The starting design is a 91-residue helical minibinder modelled against a peptidyl-prolyl cis-trans isomerase from Bacillota. It rests on the target through helices 2 to 5 and the loop joining helices 4 and 5. All structures and binding effects described here are computed, and none has been checked by experiment.

Target sequence: MKHPIAKIHTAKGVITVELYPEYAPNTVNSFLWAAREKMYEHRLIKRIVPGFVLQPSYCFFDDKRCDFMLEGEFAANGVENGLKFEKGVVAMAGDGAKEAHGCEFFITLSDEAGERLQGKYAAFGKVIGGYEEVERLEQVETQEVFPEGMGAAKVHQPLQDEYMEKVEVETFGADYPQPQIKYWCK

Starting binder sequence: MDEEARRLFIELVEAEERGDDERASEVKRKLLQHPDLREVMEELVEAGSELAKKADAEEIKKYSEFEPLSPFELVFYDARVLYKYGVLKER

Predicted structure:
């Protein structure tokens, strides 16, 4: 069975990602569902941390359809996930403990980032093309600000707005069900 | 801020400070399922933003120091900051 392929379109490029259902099946189901429901359309990229992570799908305040949590498919929650965390791995954000967000994903920008995060986040994909766009995004100029909508958190926000415009998916005729949702956030 | 939500945020921080992980997890779920969650979170974030304008940066973390946590966890971070500065707790 062919692994699903996702194409993450930014304003200036395309990042191609191979998805691994065998390691994080429910996480992959959730990502594919979010993409098919157009939850990743025209999202401001709010966090780029060179040498660490790129988080293009920060959508809590933008779309209530994204407000759900999953059981974490990683070692800290008792699930063996065989996808080695290295540079260019795609994973779901988490609660810092045993859960994963249903939609918010990130891409690691170094092997060191992967080592730090191994076993604590649900890795579910790998970048296989468009590395030049990942590198471009990593190099955009940022500033430390207390951005609107983030309270007392000081972030490295891009000086010029960067967007994830859409995510297109190819499943090669395989069916991927809706995710098993642990709970909805209200 | 809704009174029940405020009490839950206080309880969350206090459970975390005493190491009661089971209670902290239970309280987080109650907050995430609160009927006015979005309004409560927006109020907490606004209060955190106002505090950040006045606060010593020593107790306010840079986002670059956070692991890739969900947006909900950043709001819980705001609750911790507001608690430490006495804004969240009433006499």
């Amino acid at each position: 069975m062919k692994h699903p392929i996702a194409k993450i379109h930014t304003a200036k490029g395309v990042i191609t990602v191979e998805l691994y259902p065998e390691y994080a099946p429910n996480t992959v189901n959730s990502f594919l569902w979010a993409a098919r429901e157009k939850m990743y359309e025209h999202r401001l990229i709010k966090r780029i941390v060179p040498g660490f992570v790129l988080q293009p799908s920060y959508c809590f305040f933008d779309d209530k359809r994204c407000d759900f949590m999953l059981e974490g498919e990683f070692a800290a929650n008792g699930v063996e996930n065989g996808l080695k965390f290295e540079k260019g791995v795609v994973a779901m954000a988490g609660d810092g403990a045993k859960e994963a967000h249903g939609c918010e994903f990130f891409i690691t920008l170094s092997d060191e980032a992967g080592e730090r995060l191994q076993g604590k986040y649900a890795a579910f994909g790998k970048v296989i093309g468009g590395y030049e766009e990942v590198e471009r995004l990593e190099q955009v100029e940022t500033q430390e600000v207390f951005p609107e909508g983030m309270g007392a958190a000081k972030v490295h926000q891009p000086l010029q707005d960067e967007y994830m415009e859409k995510v297109e998916v190819e499943t090669f005729g395989a069916d991927y069900p809706q995710p098993q949702i642990k709970y909805w956030c209200k | 801020m809704d009174e029940e939500a405020r009490r839950l945020f206080i309880e969350l921080v206090e459970a975390e400070e005493r190491g009661d992980d089971e209670r902290a997890s239970e309280v987080k779920r109650k907050l995430l399922q609160h009927p006015d969650l979005r309004e409560v979170m927006e109020e907490l974030v606004e209060a955190g933003s106002e505090l950040a304008k006045k606060a010593d940066a020593e107790e306010i973390k840079k986002y670059s120091e956070f692991e890739p946590l969900s947006p909900f966890e950043l709001v819980f971070y705001d609750a911790r900051v507001l608690y430490k500065y006495g804004v969240l707790k009433e006499r």

Residues belong to the binder unless marked as the target's. In the loop, Glu67 forms salt bridges with target Arg116 and Lys120, while Pro68 and Ser70 make backbone hydrogen bonds to target Gly94. Helix 2 leans on target Tyr183, Phe72 lies against target Met69 and His101, and helices 3 to 5 meet the target loop around Phe146 and Ala152. Each variant is built on and compared with the reference, the best design so far, which is initially this one.

With Arg38Glu + Phe72Asn + Tyr77Phe, predicted binding is reduced. Glu38 gives up the salt bridge to target Asp67, while Phe77 still touches target Ala152. The small, polar Asn72 keeps target Cys185 but loses target Asp67, Met69 and His101, suggesting that this site needs more nonpolar bulk.

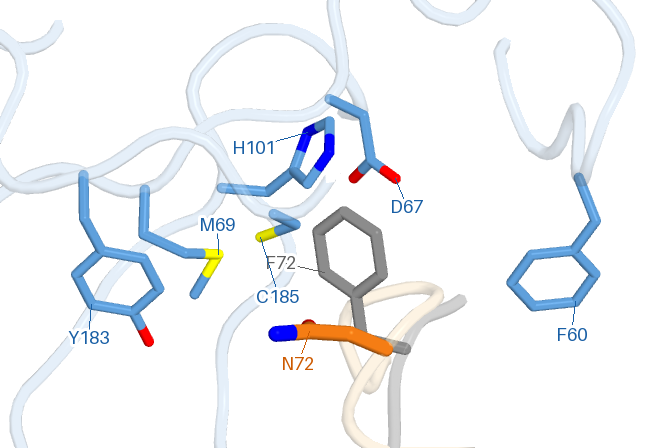
Phe72Asn near target Met69, His101 and Cys185, with the old side chain gray, the new one orange and target residues blue. The close-ups each come from a single predicted structure, whose polar contacts are dashed; the text follows the consensus of the predictions, so the two can differ.

Leu32Trp + Gly48Leu + Ser49Tyr + Ser70Asn also makes the modelled interaction weaker. Trp32 covers the same target Tyr183 and Cys185 as leucine but loses the backbone hydrogen bond to target Lys186. Leu48 and Tyr49 add bulk with little contact, and Asn70 leaves target His101, so the larger side chains seem to gain little.

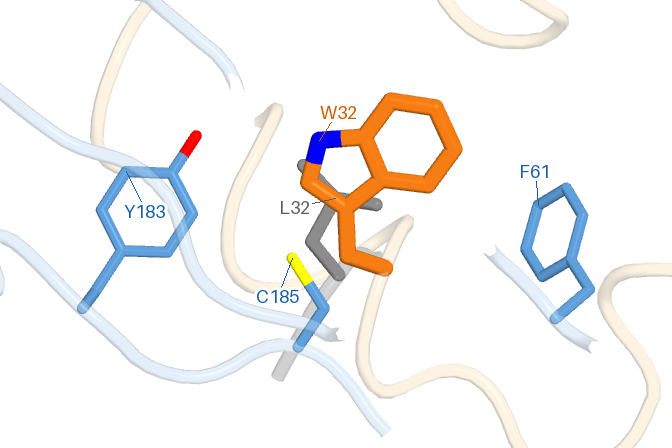
Leu32Trp beside target Phe61, Tyr183 and Cys185.

Ala52Ser + Lys61Gln + Lys62Asn + Asp78Thr leaves predicted binding about the same and is not kept. Ser52 still meets target Phe146, and Thr78 preserves the hydrogen bond to the backbone of target Ala152. Asn62 drops the salt bridge with target Glu144, which therefore appears dispensable.

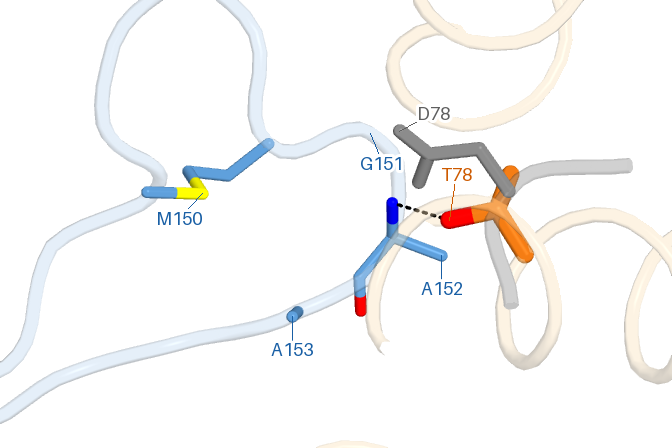
Asp78Thr beside the target segment from Met150 to Ala153.

Ser64Asp + Leu69Phe + Pro71Ile likewise has little effect on predicted binding, and the reference stands. Phe69 reaches target Asp95 and Tyr121, and Ile71 adds target Glu104. These gains may be offset by Asp64 sitting near the like-charged target Glu144 and by Pro68 losing its bond to target Gly94.

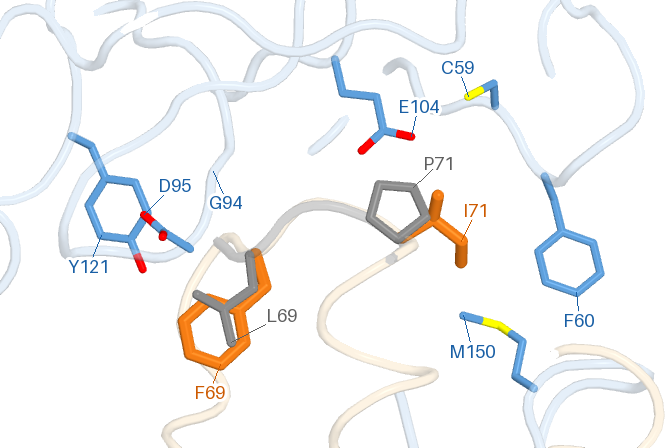
Leu69Phe and Pro71Ile with target Phe60, Asp95, Glu104 and Tyr121.

For Val45Ser + Lys62Arg + Leu69Val + Glu73Ala, predicted binding is essentially unchanged, so these mutations are set aside. Ala73 removes a negative charge next to target Asp95, and the Val69 backbone bonds to target Gln55. In a possible trade-off, Ser45 only grazes target Gly149 to Gly151, and Arg62 loses target Glu144.

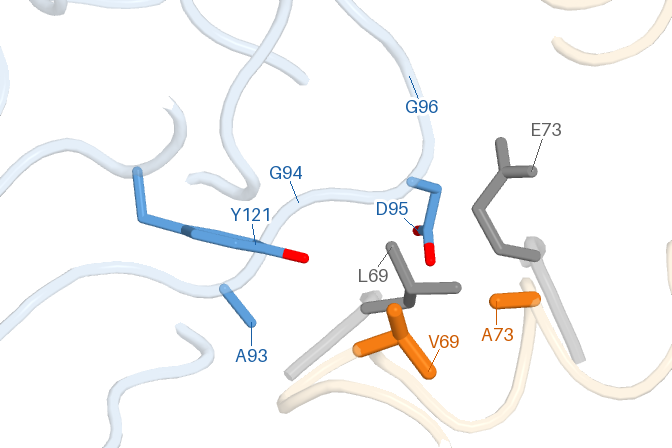
Leu69Val and Glu73Ala with target Gly94, Asp95 and Tyr121.

The variant Tyr63Leu + Glu67Asp + Tyr77Pro is much less likely to bind, by the model. It has no reliable placement on the target, so its contacts cannot be read. A shorter Asp67 might fall short of target Arg116 and Lys120, Leu63 might lose the tyrosine's packing on target Arg47, and proline could disrupt helix 5.

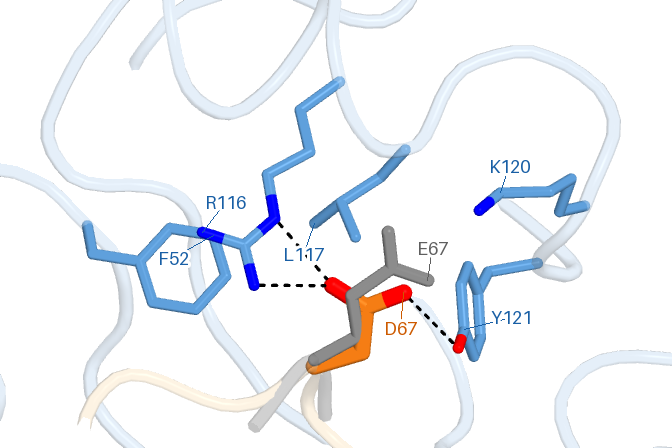
Glu67Asp with target Arg116, Lys120 and Tyr121.

With Ile60Phe + Lys61Glu + Lys62Gln + Leu69Phe, the modelled interaction gets stronger, and this variant becomes the reference. Phe60 spans target Phe146 and Ala152, where isoleucine reached only the former. Glu61 forms a salt bridge with target Lys154 despite lying near target Glu144, a partner that Gln62 relinquishes. The Phe69 backbone bonds to target Gln55, and helix 2 picks up target Asp95, Ala97 and Lys98. Broader nonpolar coverage by Phe60 is a plausible contributor, but no mutation is isolated.

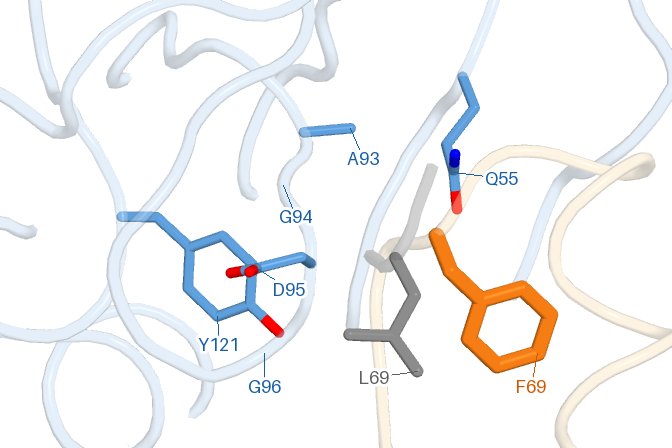
Leu69Phe with target Gln55, Gly94, Asp95 and Tyr121.

Predicted binding is reduced by Lys28Arg + Pro68Tyr + Pro71Ile + Tyr83His. Tyr68 abandons the proline's seat on target Phe106, Leu117 and Tyr121, perhaps because it is too large, and its backbone bonds to target Arg47. Arg28 loses a hydrogen bond to target Asp95, and Ile71 trades target Lys46 and Tyr58 for target Phe60. Position 83 stays off the interface.

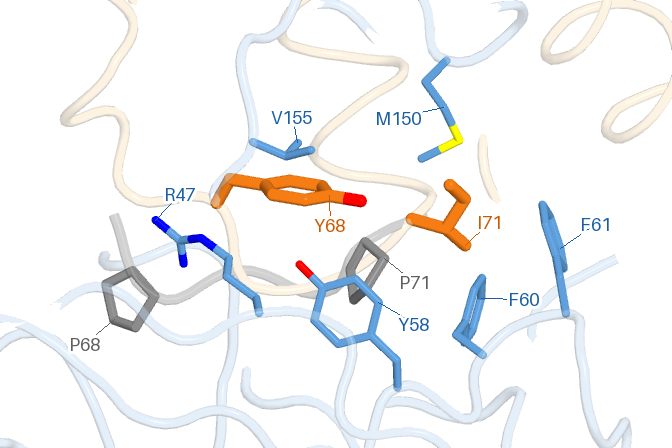
Pro68Tyr and Pro71Ile near target Arg47, Tyr58 and Phe60, with the old binder laid onto the new pose.

Phe60Ile + Glu61Lys + Phe72Leu gives a weaker modelled interaction. Ile60 leaves target Phe146 and only brushes target Ala152, and Lys61 loses the salt bridge to target Lys154. Leu72 moves off target Phe61 but adds target Met69, Asp95 and His101, so the visible losses lie mainly in helix 4.

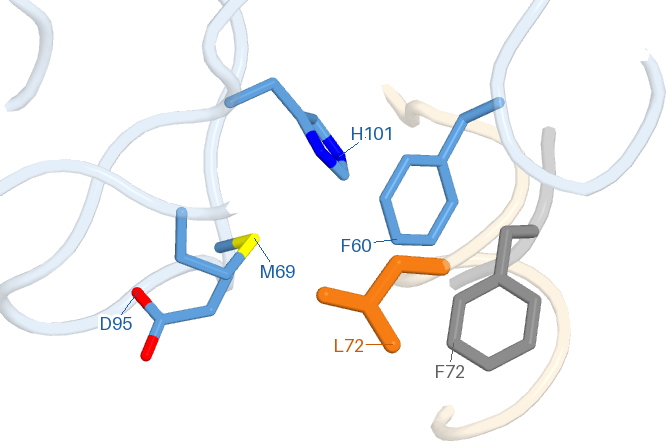
Phe72Leu with target Phe60, Met69, Asp95 and His101, with the old binder superposed on the new pose.

Phe60Ile + Tyr63Phe + Phe72Leu is also less likely to bind, by the model. Ile60 holds target Phe146 but not target Ala152, Leu72 makes the same contacts as in the previous variant, and neither ring at position 63 steadily touches the target. Because Glu61 is retained, losing its salt bridge cannot explain both results.

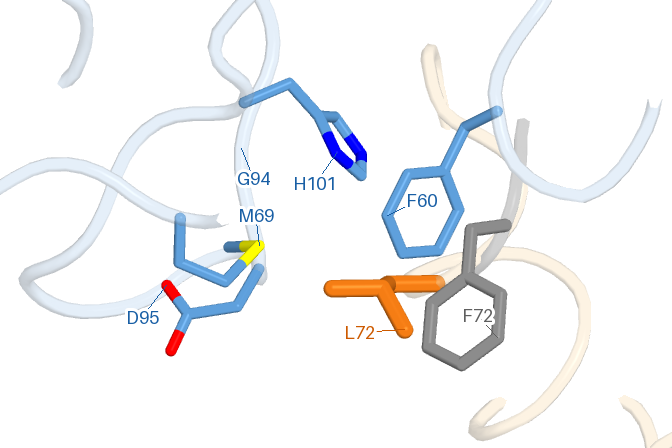
Phe72Leu among target Phe60, Met69, Gly94 and His101, with the old binder overlaid on the new pose.

Under Glu22Leu + Phe66Ala + Glu67Ile, predicted binding falls sharply. Leu22 cannot pair with target Lys98, and Ile67 loses the salt bridge to target Lys120 and the hydrogen bond to target Tyr121. Ala66 keeps its backbone bond to target Arg116. Removing acids that face positively charged target residues is a likely cause.

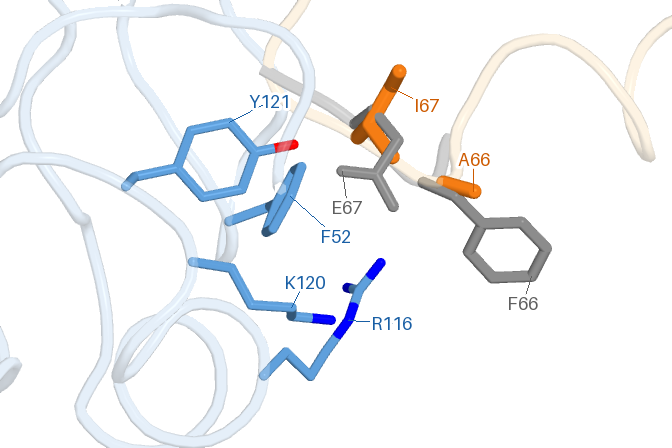
Glu67Ile and Phe66Ala with target Phe52, Arg116, Lys120 and Tyr121.

The modelled interaction gets weaker with Ser49Leu + Pro68Val + Leu74Tyr. Val68 extends its packing to target Phe52, Val53 and Ala93, Leu49 reaches target Phe146 and Ala152, and Tyr74 keeps target Met150 and Ala153. The binder shifts, and Glu22 loses target Lys98 while other salt bridges form. These contacts do not readily explain the decline.

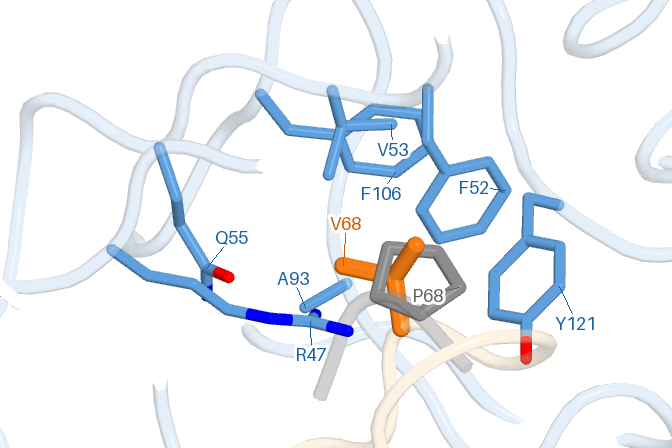
Pro68Val with target Phe52, Val53, Ala93, Phe106 and Tyr121.

Arg29Tyr + Glu65Gln + Phe72Gln + Glu73Gln greatly reduces predicted binding. Tyr29 stays on target Tyr183, but Gln65 leaves target His156, Gln72 leaves target Phe61, and Gln73 loses the hydrogen bond to target His101. The Glu22 salt bridge also disappears. As with asparagine, an amide at position 72 may suit its largely nonpolar surroundings poorly.

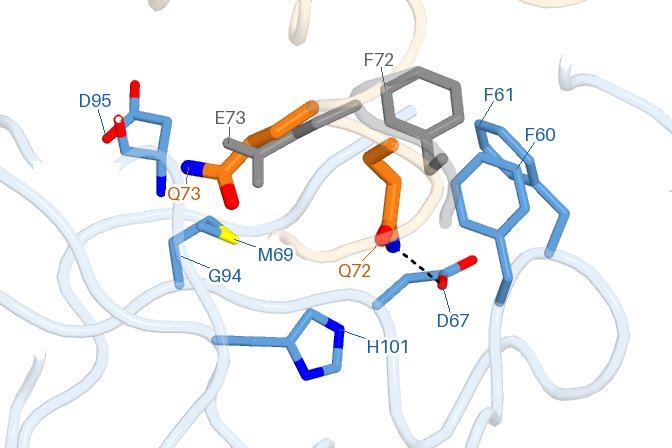
Phe72Gln and Glu73Gln near target Phe60, Phe61, Asp95 and His101, with the old binder laid onto the new pose.

For Asp21Glu + Glu61Gln + Phe66Tyr, the modelled interaction is much weaker. Glu21 disengages from target Ala97 and Lys98, and Glu22 loses its salt bridge. Gln61 exchanges the salt bridge with target Lys154 for a hydrogen bond to target Glu144, and Tyr66 loses the backbone bond to target Arg116. Conservative mutations can thus accompany changes across distant parts of the interface.

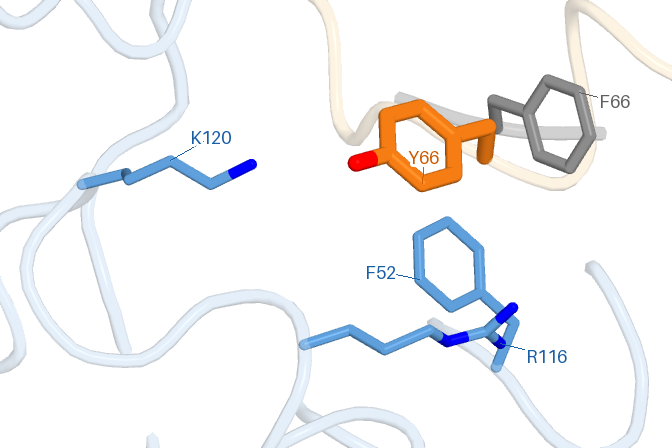
Phe66Tyr with target Phe52, Arg116 and Lys120.

Ser25Asn + Arg29Gln + Leu37Met + Glu65Lys is less likely to bind, by the model. Gln29 gains hydrogen bonds to target Glu99 and Tyr183, Met37 moves from target Phe61 to Cys185, and Lys65 makes no lasting contact. Asn25 loses the serine's bonds to target Asp95 and Lys98, and Asp21 and Glu22 also lose contacts, which may outweigh the gains.

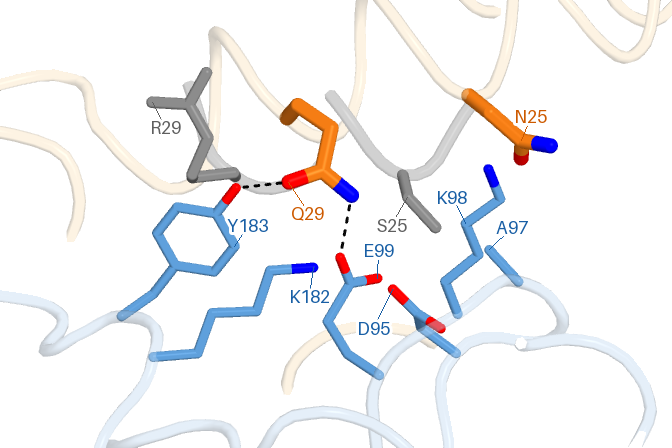
Arg29Gln and Ser25Asn with target Asp95, Lys98, Glu99 and Tyr183.

With Gln33Thr + Ser64Pro + Phe66Leu + Glu73Arg, predicted binding drops steeply. The model finds no dependable arrangement for the complex. In the reference, Gln33, Phe66 and Glu73 hydrogen-bond to target Trp184, Arg116 and His101, respectively. Disturbing these links, or constraining the loop with proline, could be responsible.

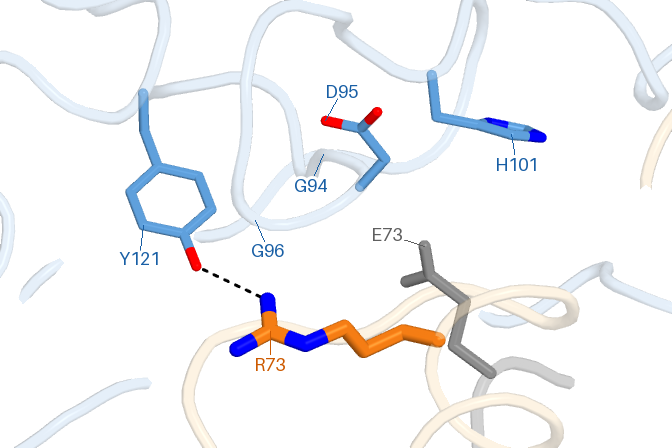
Glu73Arg with target Asp95, His101 and Tyr121.

Lys28Ile + Glu61Lys + Phe72Leu improves predicted binding and is carried forward as the reference. Ile28 packs on target Asp95 without the lysine's hydrogen bond, and Lys61 has no steady partner. Leu72 again settles among target Phe60, Met69, Asp95 and His101, while Ser70 bonds to target Gly94. The earlier Phe60Ile + Glu61Lys + Phe72Leu variant differs only at positions 28 and 60, so its poorer result points to the value of Ile28, Phe60 or both.

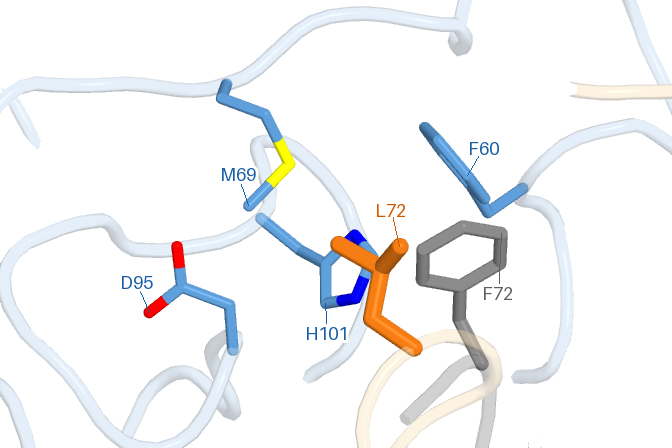
Phe72Leu beside target Phe60, Met69, Asp95 and His101, with the old binder superposed on the new pose.

After Glu22Gln + Phe60Ile + Ser70Asp, the modelled interaction is far weaker. Gln22 keeps a hydrogen bond to target Lys98 but not the salt bridge, and Ile60 loses both target Phe146 and Ala152. Asp70 retains target His101 but drops the bond to target Gly94, and its charge may be unwelcome near the target's acidic residues.

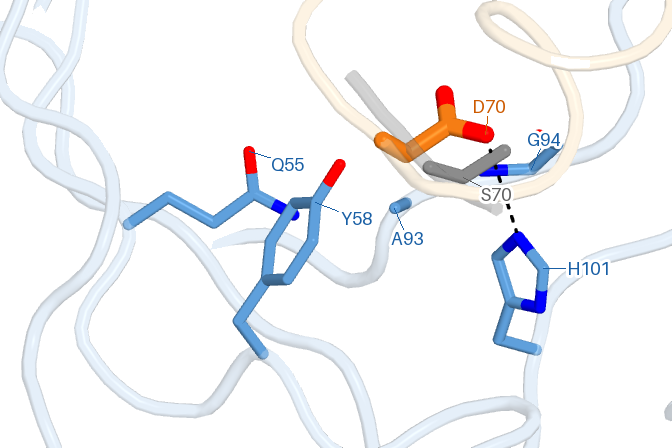
Ser70Asp with target Gln55, Ala93, Gly94 and His101.

The best design overall is the Lys28Ile + Glu61Lys + Phe72Leu variant, whose predicted binding is greatly improved over the start. With position 61 back to lysine, its net changes are Lys28Ile + Ile60Phe + Lys62Gln + Leu69Phe + Phe72Leu.

Final binder sequence: MDEEARRLFIELVEAEERGDDERASEVIRKLLQHPDLREVMEELVEAGSELAKKADAEEFKQYSEFEPFSPLELVFYDARVLYKYGVLKER

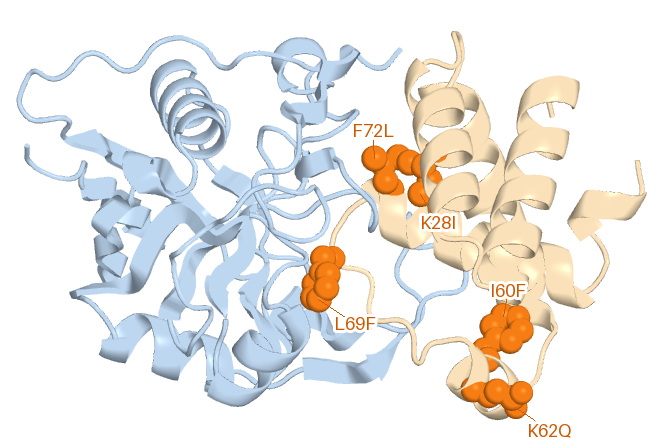
The final complex, with the target pale blue, the binder pale orange and side chains that differ from the start as orange spheres.

Although every variant combines mutations, the predictions favor a consistent pattern. Nonpolar residues carry much of the interface: Phe60 on target Phe146 and Ala152, Leu72 among target Phe60, Met69 and His101, Ile28 against target Asp95, and Leu32, Leu37 and Met41 across target Tyr183, Cys185 and Phe61. Glutamates at positions 22 and 67 suit target Lys98 and Arg116, and a small, neutral Ser70 bonds to target Gly94 and His101. Helix 5 holds the backbone of target Ala152 through Tyr77 and Asp78, whereas salt bridges from positions 61 and 62 appear optional.

The predictions also favor leaving Phe66 and Pro68 intact, since every variant that replaces either fares worse. They argue against returning to isoleucine at position 60, amides at position 72, larger residues at position 70, removing the charge at position 22 or 67, and introducing proline into helix 5.